Fitting a nanobody to an acidic helical surface

A surface rich in glutamate and aspartate is costly to cover, because its charged groups must give up water and find other partners. That is the problem posed by this site on the four-helix bundle copper-binding protein from Haloarcula, where acidic side chains are interspersed with nonpolar ones.

Target sequence: MSQPLTDAAHLSERERECLELCRHAVEVCEWCADECAGLDGMTECVRHCRDVTDVASLHCKLLARGSAHREALAGLCATVCRQCAEECRQHDHDHCRACAEVLSECAEACESMVK

Starting nanobody: QVQLVESGGGLVQAGGSLRLSCAASGSIVDDYVIGWYRQAPGKQREVVATSFSENFTFYADSVKGRFTISRDNDKNTVDLQMNNLKPEDTADYYCRARERFDGPGGEKYWGQGTQVTVSS

All structures and outcomes here are computed, so a prediction rather than an experiment decides each comparison. Residues are numbered sequentially along each chain, not by an antibody scheme. Every mutation is in the binder, and each round starts from the best design so far.

Round 1 puts serine in place of Phe52, glycine in place of Phe58 and aspartate in place of Phe101. On the target, Phe52 covers Glu27, Val28 and Trp31; Phe58 covers Trp31, Asp94 and Ala98; and Phe101 meets Val26 and Glu30. Against the starting design, this variant loses heavily on predicted binding. No reliable complex emerges, plausibly because so much aromatic surface disappears at once.

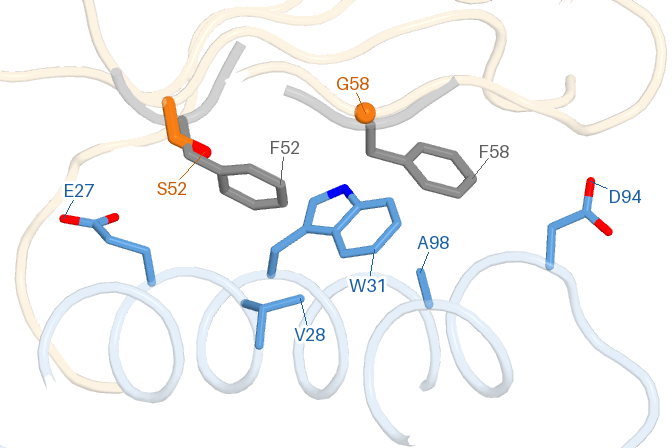
Serine and glycine in place of Phe52 and Phe58, overlaid on the earlier pose, with old side chains gray, new ones orange and target residues, including Trp31, blue. In every panel, a dashed line is a polar contact in that particular model; the text follows the consensus of the predictions, so the two can differ.

Round 2 puts lysine in place of Phe56, a CDR2 residue lying against target His24, Glu27, Val28 and Val102. The variant gains predicted affinity and is carried forward. Lysine keeps only the His24 contact, but binder Phe52 now reaches that histidine too, the backbone of binder Ser53 bonds to target Glu27, and binder Val47 meets target Glu35. A flexible cation may suit these acidic surroundings and let the loop settle.

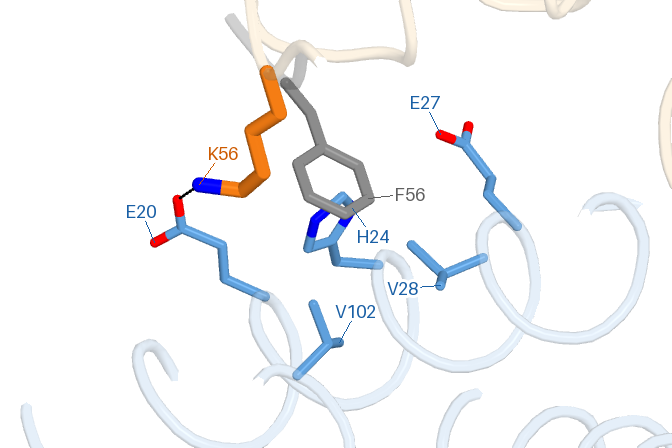
Lysine in place of Phe56, near target His24, Glu27 and Val28.

Round 3 puts threonine in place of Ser53, which hydrogen-bonds to target Glu27, and tyrosine in place of Phe101, a CDR3 residue on target Val26. With both introduced, the nanobody is predicted to become a tighter binder, and both stay. Threonine preserves the hydrogen bonds, tyrosine adds contact with Glu27, and binder Pro104 settles on target Ala33 and Asp34. CDR3 may be better seated, though neither mutation can take sole credit.

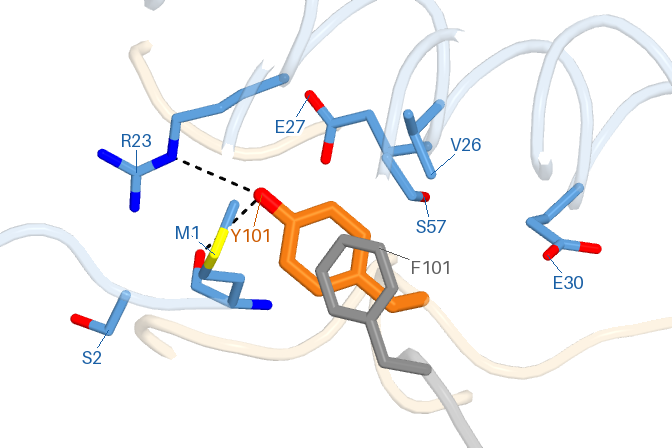
Tyrosine in place of Phe101, near target Val26, Glu27 and Glu30.

Round 4 puts tyrosine in place of Arg98, which only grazes target Glu30, Trp31 and Asp34 from CDR3. Relative to the best design so far, this seems to disfavor complex formation in the model. The ring rests on target Trp31, but binder Pro104 loses its contacts. Arginine may help through its charge or by supporting the loop.

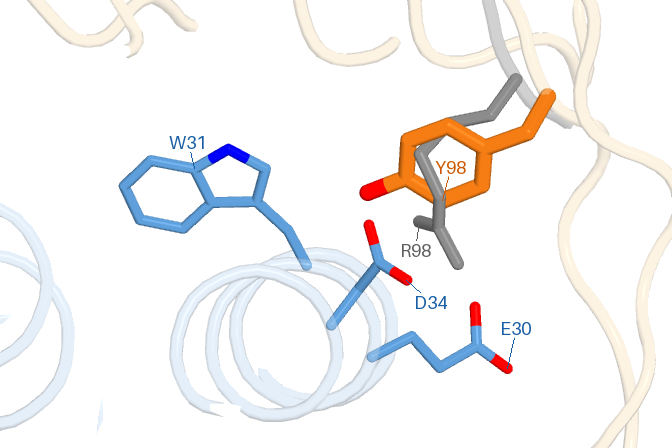
Tyrosine in place of Arg98, near target Glu30, Trp31 and Asp34.

Round 5 again puts tyrosine in place of the lightly engaged Arg98, with glutamine in place of Lys56, which touches target His24, and methionine in place of Arg100, which pairs with target Glu27. Per the model, this probably lowers affinity sharply. The new residues all make contact, but the binder shifts and its Arg96 loses the salt bridge to target Glu35. Removing three positive charges is a likely cause.

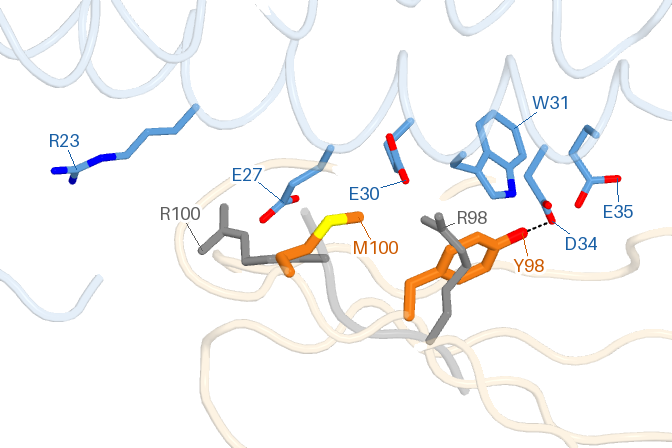
Methionine and tyrosine in place of Arg100 and Arg98, near target Glu27, Trp31 and Asp34.

Round 6 puts tyrosine in place of both Thr53 and Phe58, and phenylalanine in place of Tyr101. On the target, Thr53 bonds to Glu27; Phe58 touches Trp31, Asp94, His95 and Ala98; and Tyr101 meets Val26 and Glu27. The variant is expected to bind much more weakly than the best design so far. Tyr58 keeps the same neighbors, but position 53 loses its side-chain hydrogen bond, Phe101 moves to target Glu30, and binder Pro104 disengages. Any of these changes could contribute.

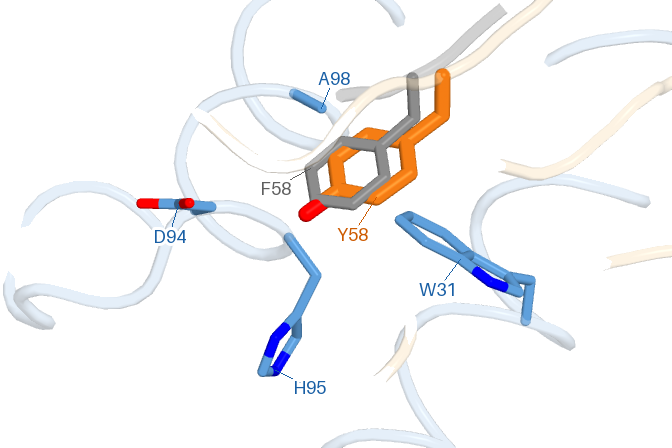
Tyrosine in place of Phe58, near target Trp31, Asp94, His95 and Ala98.

Round 7 changes the same residues, with the same initial contacts: methionine in place of Thr53, glutamate in place of Phe58 and serine in place of Tyr101. Against the best design so far, it is predicted to lose badly on binding. The binder cannot be placed with confidence, perhaps because two rings are gone and a negative charge would face target Asp94.

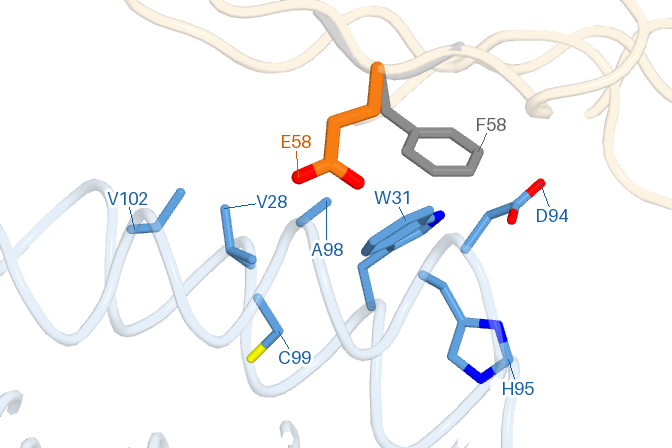
Glutamate in place of Phe58, overlaid on the earlier pose near target Trp31 and Asp94.

Round 8 puts isoleucine in place of Phe58, the ring between target Trp31 and Asp94, and arginine in place of Asp102, which skims target Glu30. The variant loses much of its predicted affinity. Isoleucine touches target Val28, Trp31 and Ala98 but misses Asp94 and His95, while Arg102 stays peripheral. Position 58 is the likelier cause, although it is not isolated.

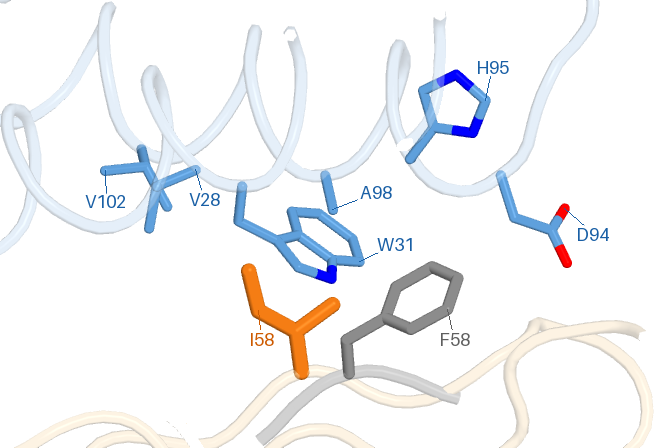
Isoleucine in place of Phe58, near target Val28, Trp31 and Ala98.

Round 9 puts glutamine in place of Arg98, at the fringe of target Glu30, Trp31 and Asp34. Once it is introduced, the nanobody becomes a weaker binder in the prediction. Glutamine is just as loosely engaged, and although other contacts form, binder Pro104 again lets go. Two different neutral replacements now fare alike, suggesting that charge matters here even without close contact.

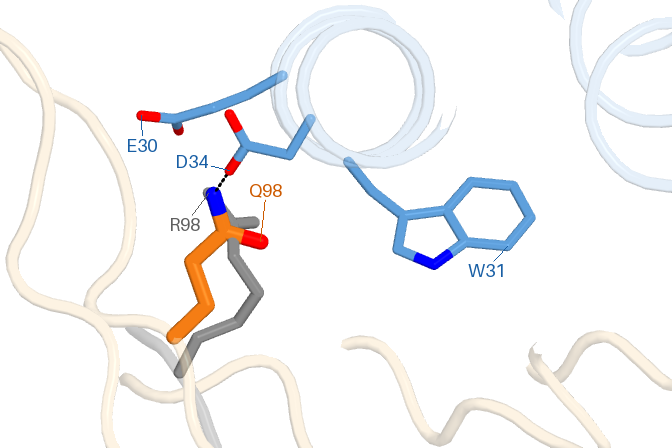
Glutamine in place of Arg98, near target Glu30, Trp31 and Asp34.

Round 10 puts phenylalanine back in place of Lys56, which leans on target His24. Relative to the best design so far, this seems to strongly disfavor the modelled complex. The ring regains its original partners, but binder Phe52 leaves target His24, binder Val47 leaves target Glu35, and binder Thr53 loses its backbone bond to target Glu27. A side chain can apparently gain contacts at its neighbors' expense.

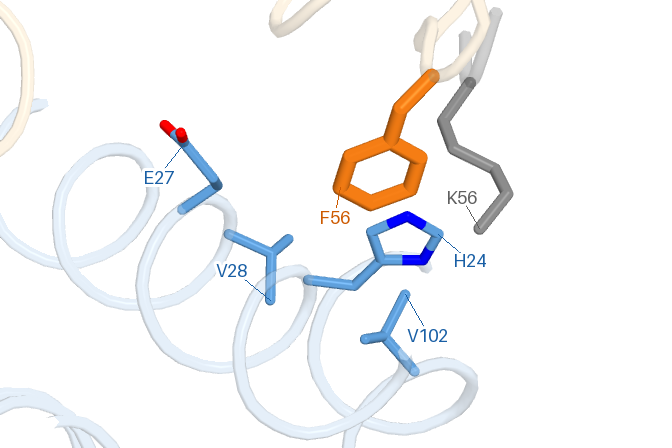
Phenylalanine in place of Lys56, near target His24, Val28 and Val102.

Round 11 puts tyrosine in place of Phe52, which sits against target His24, Glu27, Val28 and Trp31. Per the model, this probably lowers affinity greatly, and no dependable pose is found. Since only a hydroxyl is added, the site may lack either room or a hydrogen-bond partner for it.

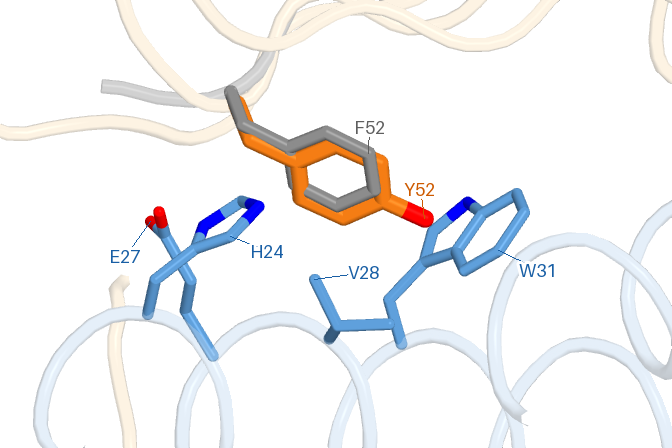
Tyrosine in place of Phe52, overlaid on the earlier pose near target His24, Val28 and Trp31.

Round 12 puts threonine in place of Arg96, isoleucine in place of Asp102 and arginine in place of Lys108, all in CDR3. Arg96 forms salt bridges with target Asp34 and Glu35, Asp102 brushes target Glu30, and Lys108 pairs with target Asp34. The variant is predicted to show weaker binding than the best design so far. Thr96 makes no lasting contact, Ile102 stays marginal, and binder Arg100 loses its bridge to target Glu27. Arg108 picks up target Glu35, which may partly compensate.

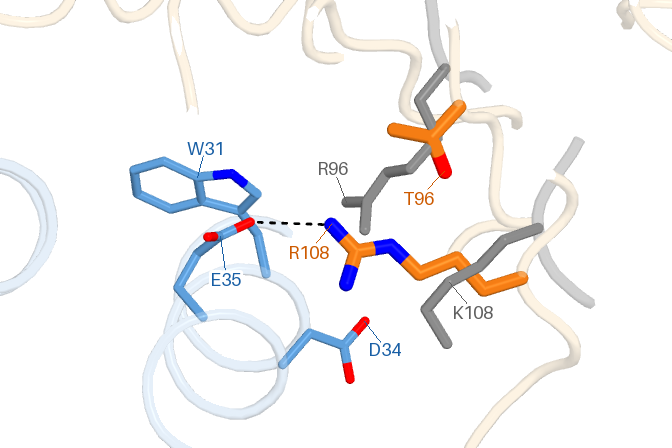
Arginine and threonine in place of Lys108 and Arg96, near target Asp34 and Glu35.

Round 13 puts tryptophan in place of Arg96, the partner of target Asp34 and Glu35. Against the best design so far, it loses on computed binding by a wide margin. The indole reaches target Trp31, but both salt bridges vanish and binder Tyr101 and Pro104 lose contacts. Aromatic bulk seems a poor exchange for charge pairing here.

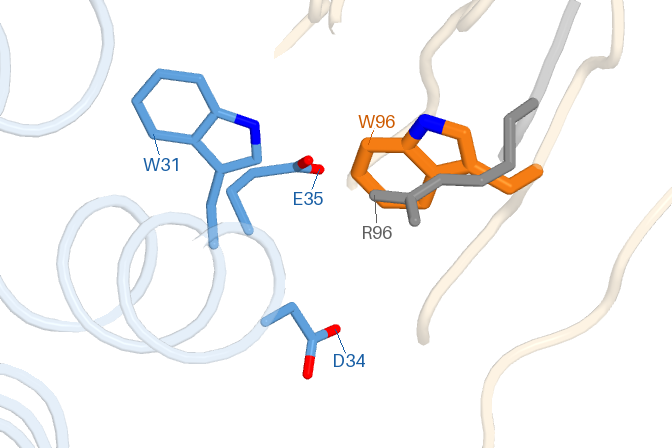
Tryptophan in place of Arg96, near target Trp31, Asp34 and Glu35.

Round 14 puts proline in place of Phe52 and leucine in place of Phe58, the two CDR2 rings touching target Trp31. The variant suffers a large loss of predicted affinity. No trustworthy structure results, but smaller side chains presumably cover the tryptophan poorly, and proline may also distort the backbone.

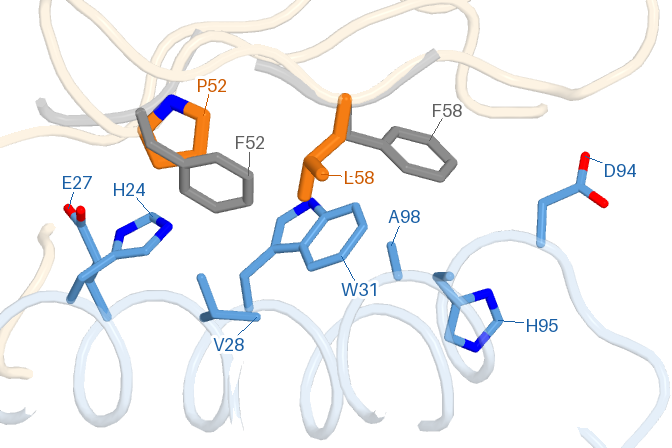
Proline and leucine in place of Phe52 and Phe58, overlaid on the earlier pose around target Trp31.

Round 15 puts aspartate in place of Thr53, arginine in place of Glu54 and glycine in place of Asn55. Of these CDR2 residues, only Thr53 has a steady partner, target Glu27. With all three introduced, the nanobody is predicted to bind more tightly, and they are carried forward. Asp53 keeps only the backbone bond, Gly55 stays clear, and Arg54 bridges to target Glu20 despite nearby target Arg23. Binder Arg98 and Lys108 also close on target Asp34. The charge reversal at 54 is a plausible reason, but is not tested alone.

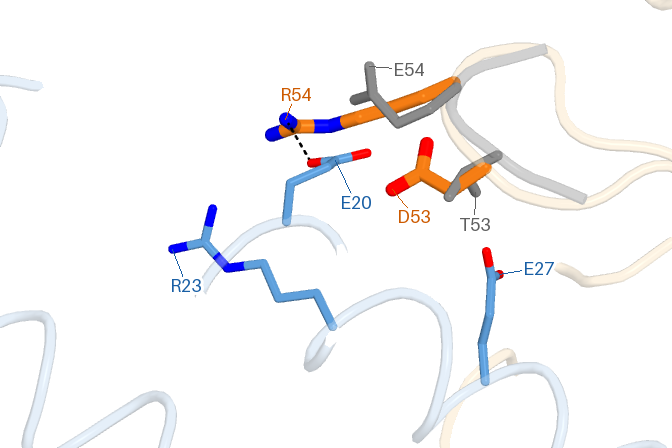
Aspartate and arginine in place of Thr53 and Glu54, near target Glu20, Arg23 and Glu27.

Round 16 puts asparagine in place of Arg100, salt-bridged to target Glu27, and tryptophan in place of Tyr101, which rests on target Val26 and Glu27. Relative to the best design so far, the pair seems to disfavor complex formation in the model. A neutral hydrogen bond replaces the bridge, Trp101 hardly reaches target Glu30, and binder Pro104 detaches. Lost charge and poorer fit may both contribute.

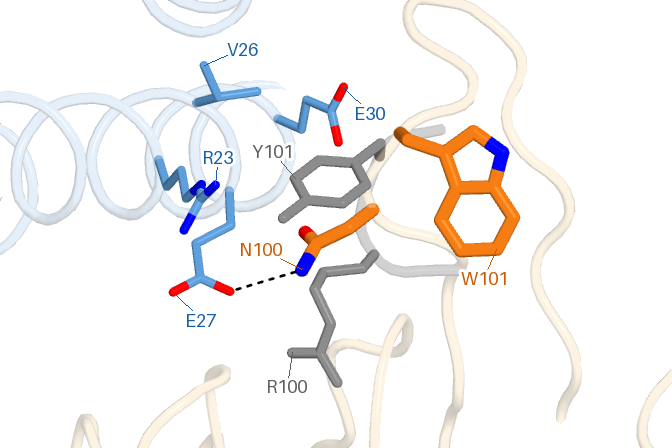
Tryptophan and asparagine in place of Tyr101 and Arg100, near target Val26, Glu27 and Glu30.

Round 17 puts leucine in place of Phe58, which contacts target Trp31, Asp94, His95 and Ala98. Per the model, this single mutation probably lowers affinity steeply. Leucine trades target Asp94 and His95 for Val28 and Val102, and binder Thr50 loses its hydrogen bond to target Trp31. Hydrophobicity alone appears insufficient without the ring's reach and flat shape.

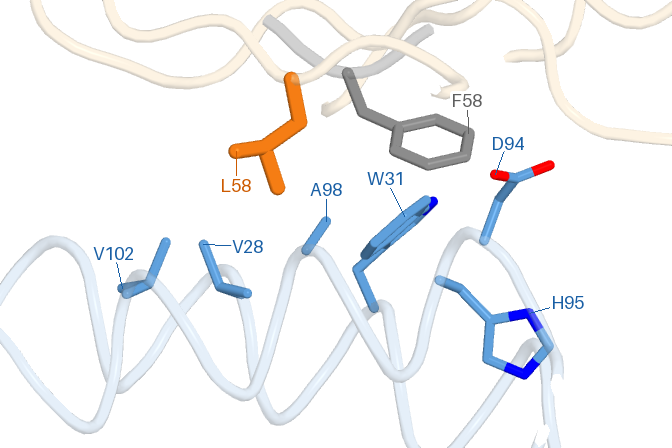
Leucine in place of Phe58, near target Val28, Trp31 and Ala98.

Round 18 puts glycine in place of Val33, a CDR1 residue just reaching target Glu27 and Trp31, and asparagine in place of Arg98, now bridged to target Asp34. The variant is expected to show far weaker binding than the best design so far. The bridge disappears, Gly33 has no stable partner, and binder Thr50, Arg100 and Tyr101 each lose a contact. Beyond the lost charge, removing valine may leave its neighbors unsupported.

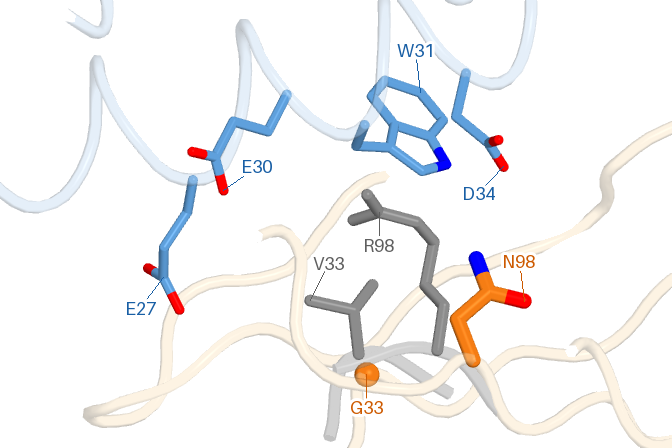
Asparagine and glycine in place of Arg98 and Val33, near target Glu27, Trp31 and Asp34.

Round 19 puts tryptophan in place of Phe58, lysine in place of Arg96 and phenylalanine in place of Gly103. On the target, Phe58 spans Trp31, Asp94, His95 and Ala98; Arg96 pairs with Asp34 and Glu35; and the Gly103 backbone bonds to Glu30. Against the best design so far, the variant is expected to lose heavily on binding. Lysine keeps both bridges, but Trp58 misses target His95, Phe103 loses the backbone bond, and binder Thr50 and Asp61 lose hydrogen bonds. The added bulk is the more plausible cause.

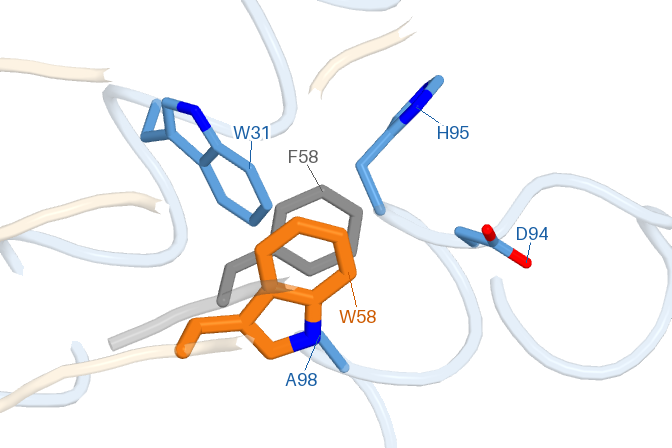
Tryptophan in place of Phe58, near target Trp31, Asp94 and His95.

The best design overall comes from round 15 and is predicted to bind far better than the start. It carries Asp53, Arg54, Gly55, Lys56 and Tyr101.

Final sequence: QVQLVESGGGLVQAGGSLRLSCAASGSIVDDYVIGWYRQAPGKQREVVATSFDRGKTFYADSVKGRFTISRDNDKNTVDLQMNNLKPEDTADYYCRARERYDGPGGEKYWGQGTQVTVSS

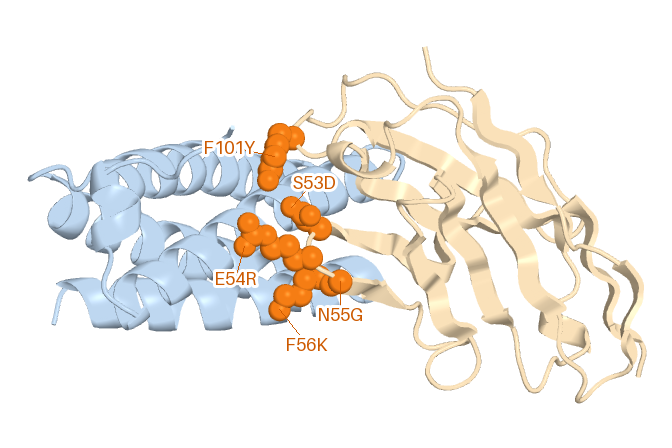
The final complex, with the target pale blue, the binder pale orange and side chains that differ from the start as orange spheres.

The predictions favor an aromatic center surrounded by positive charge. Binder positions 52 and 58 cover target Trp31 and do best as phenylalanine, with even tyrosine at 52 or leucine at 58 proving costly. Around them, binder Arg96, Arg98 and Lys108 face target Asp34, with Arg96 also reaching Glu35, while binder Arg100 and Arg54 pair with target Glu27 and Glu20 respectively. Single mutations support arginine at 96 and 98 and lysine over phenylalanine at 56; the evidence for the other charges comes from combined changes.

The favored design also holds a backbone hydrogen bond from binder position 53 to target Glu27, and lays binder Tyr101, Gly103 and Pro104 along the helix. The predictions argue against reshaping the two central rings, neutralizing the CDR3 arginines, or adding bulk that wins local contacts while unseating the rest of a loop.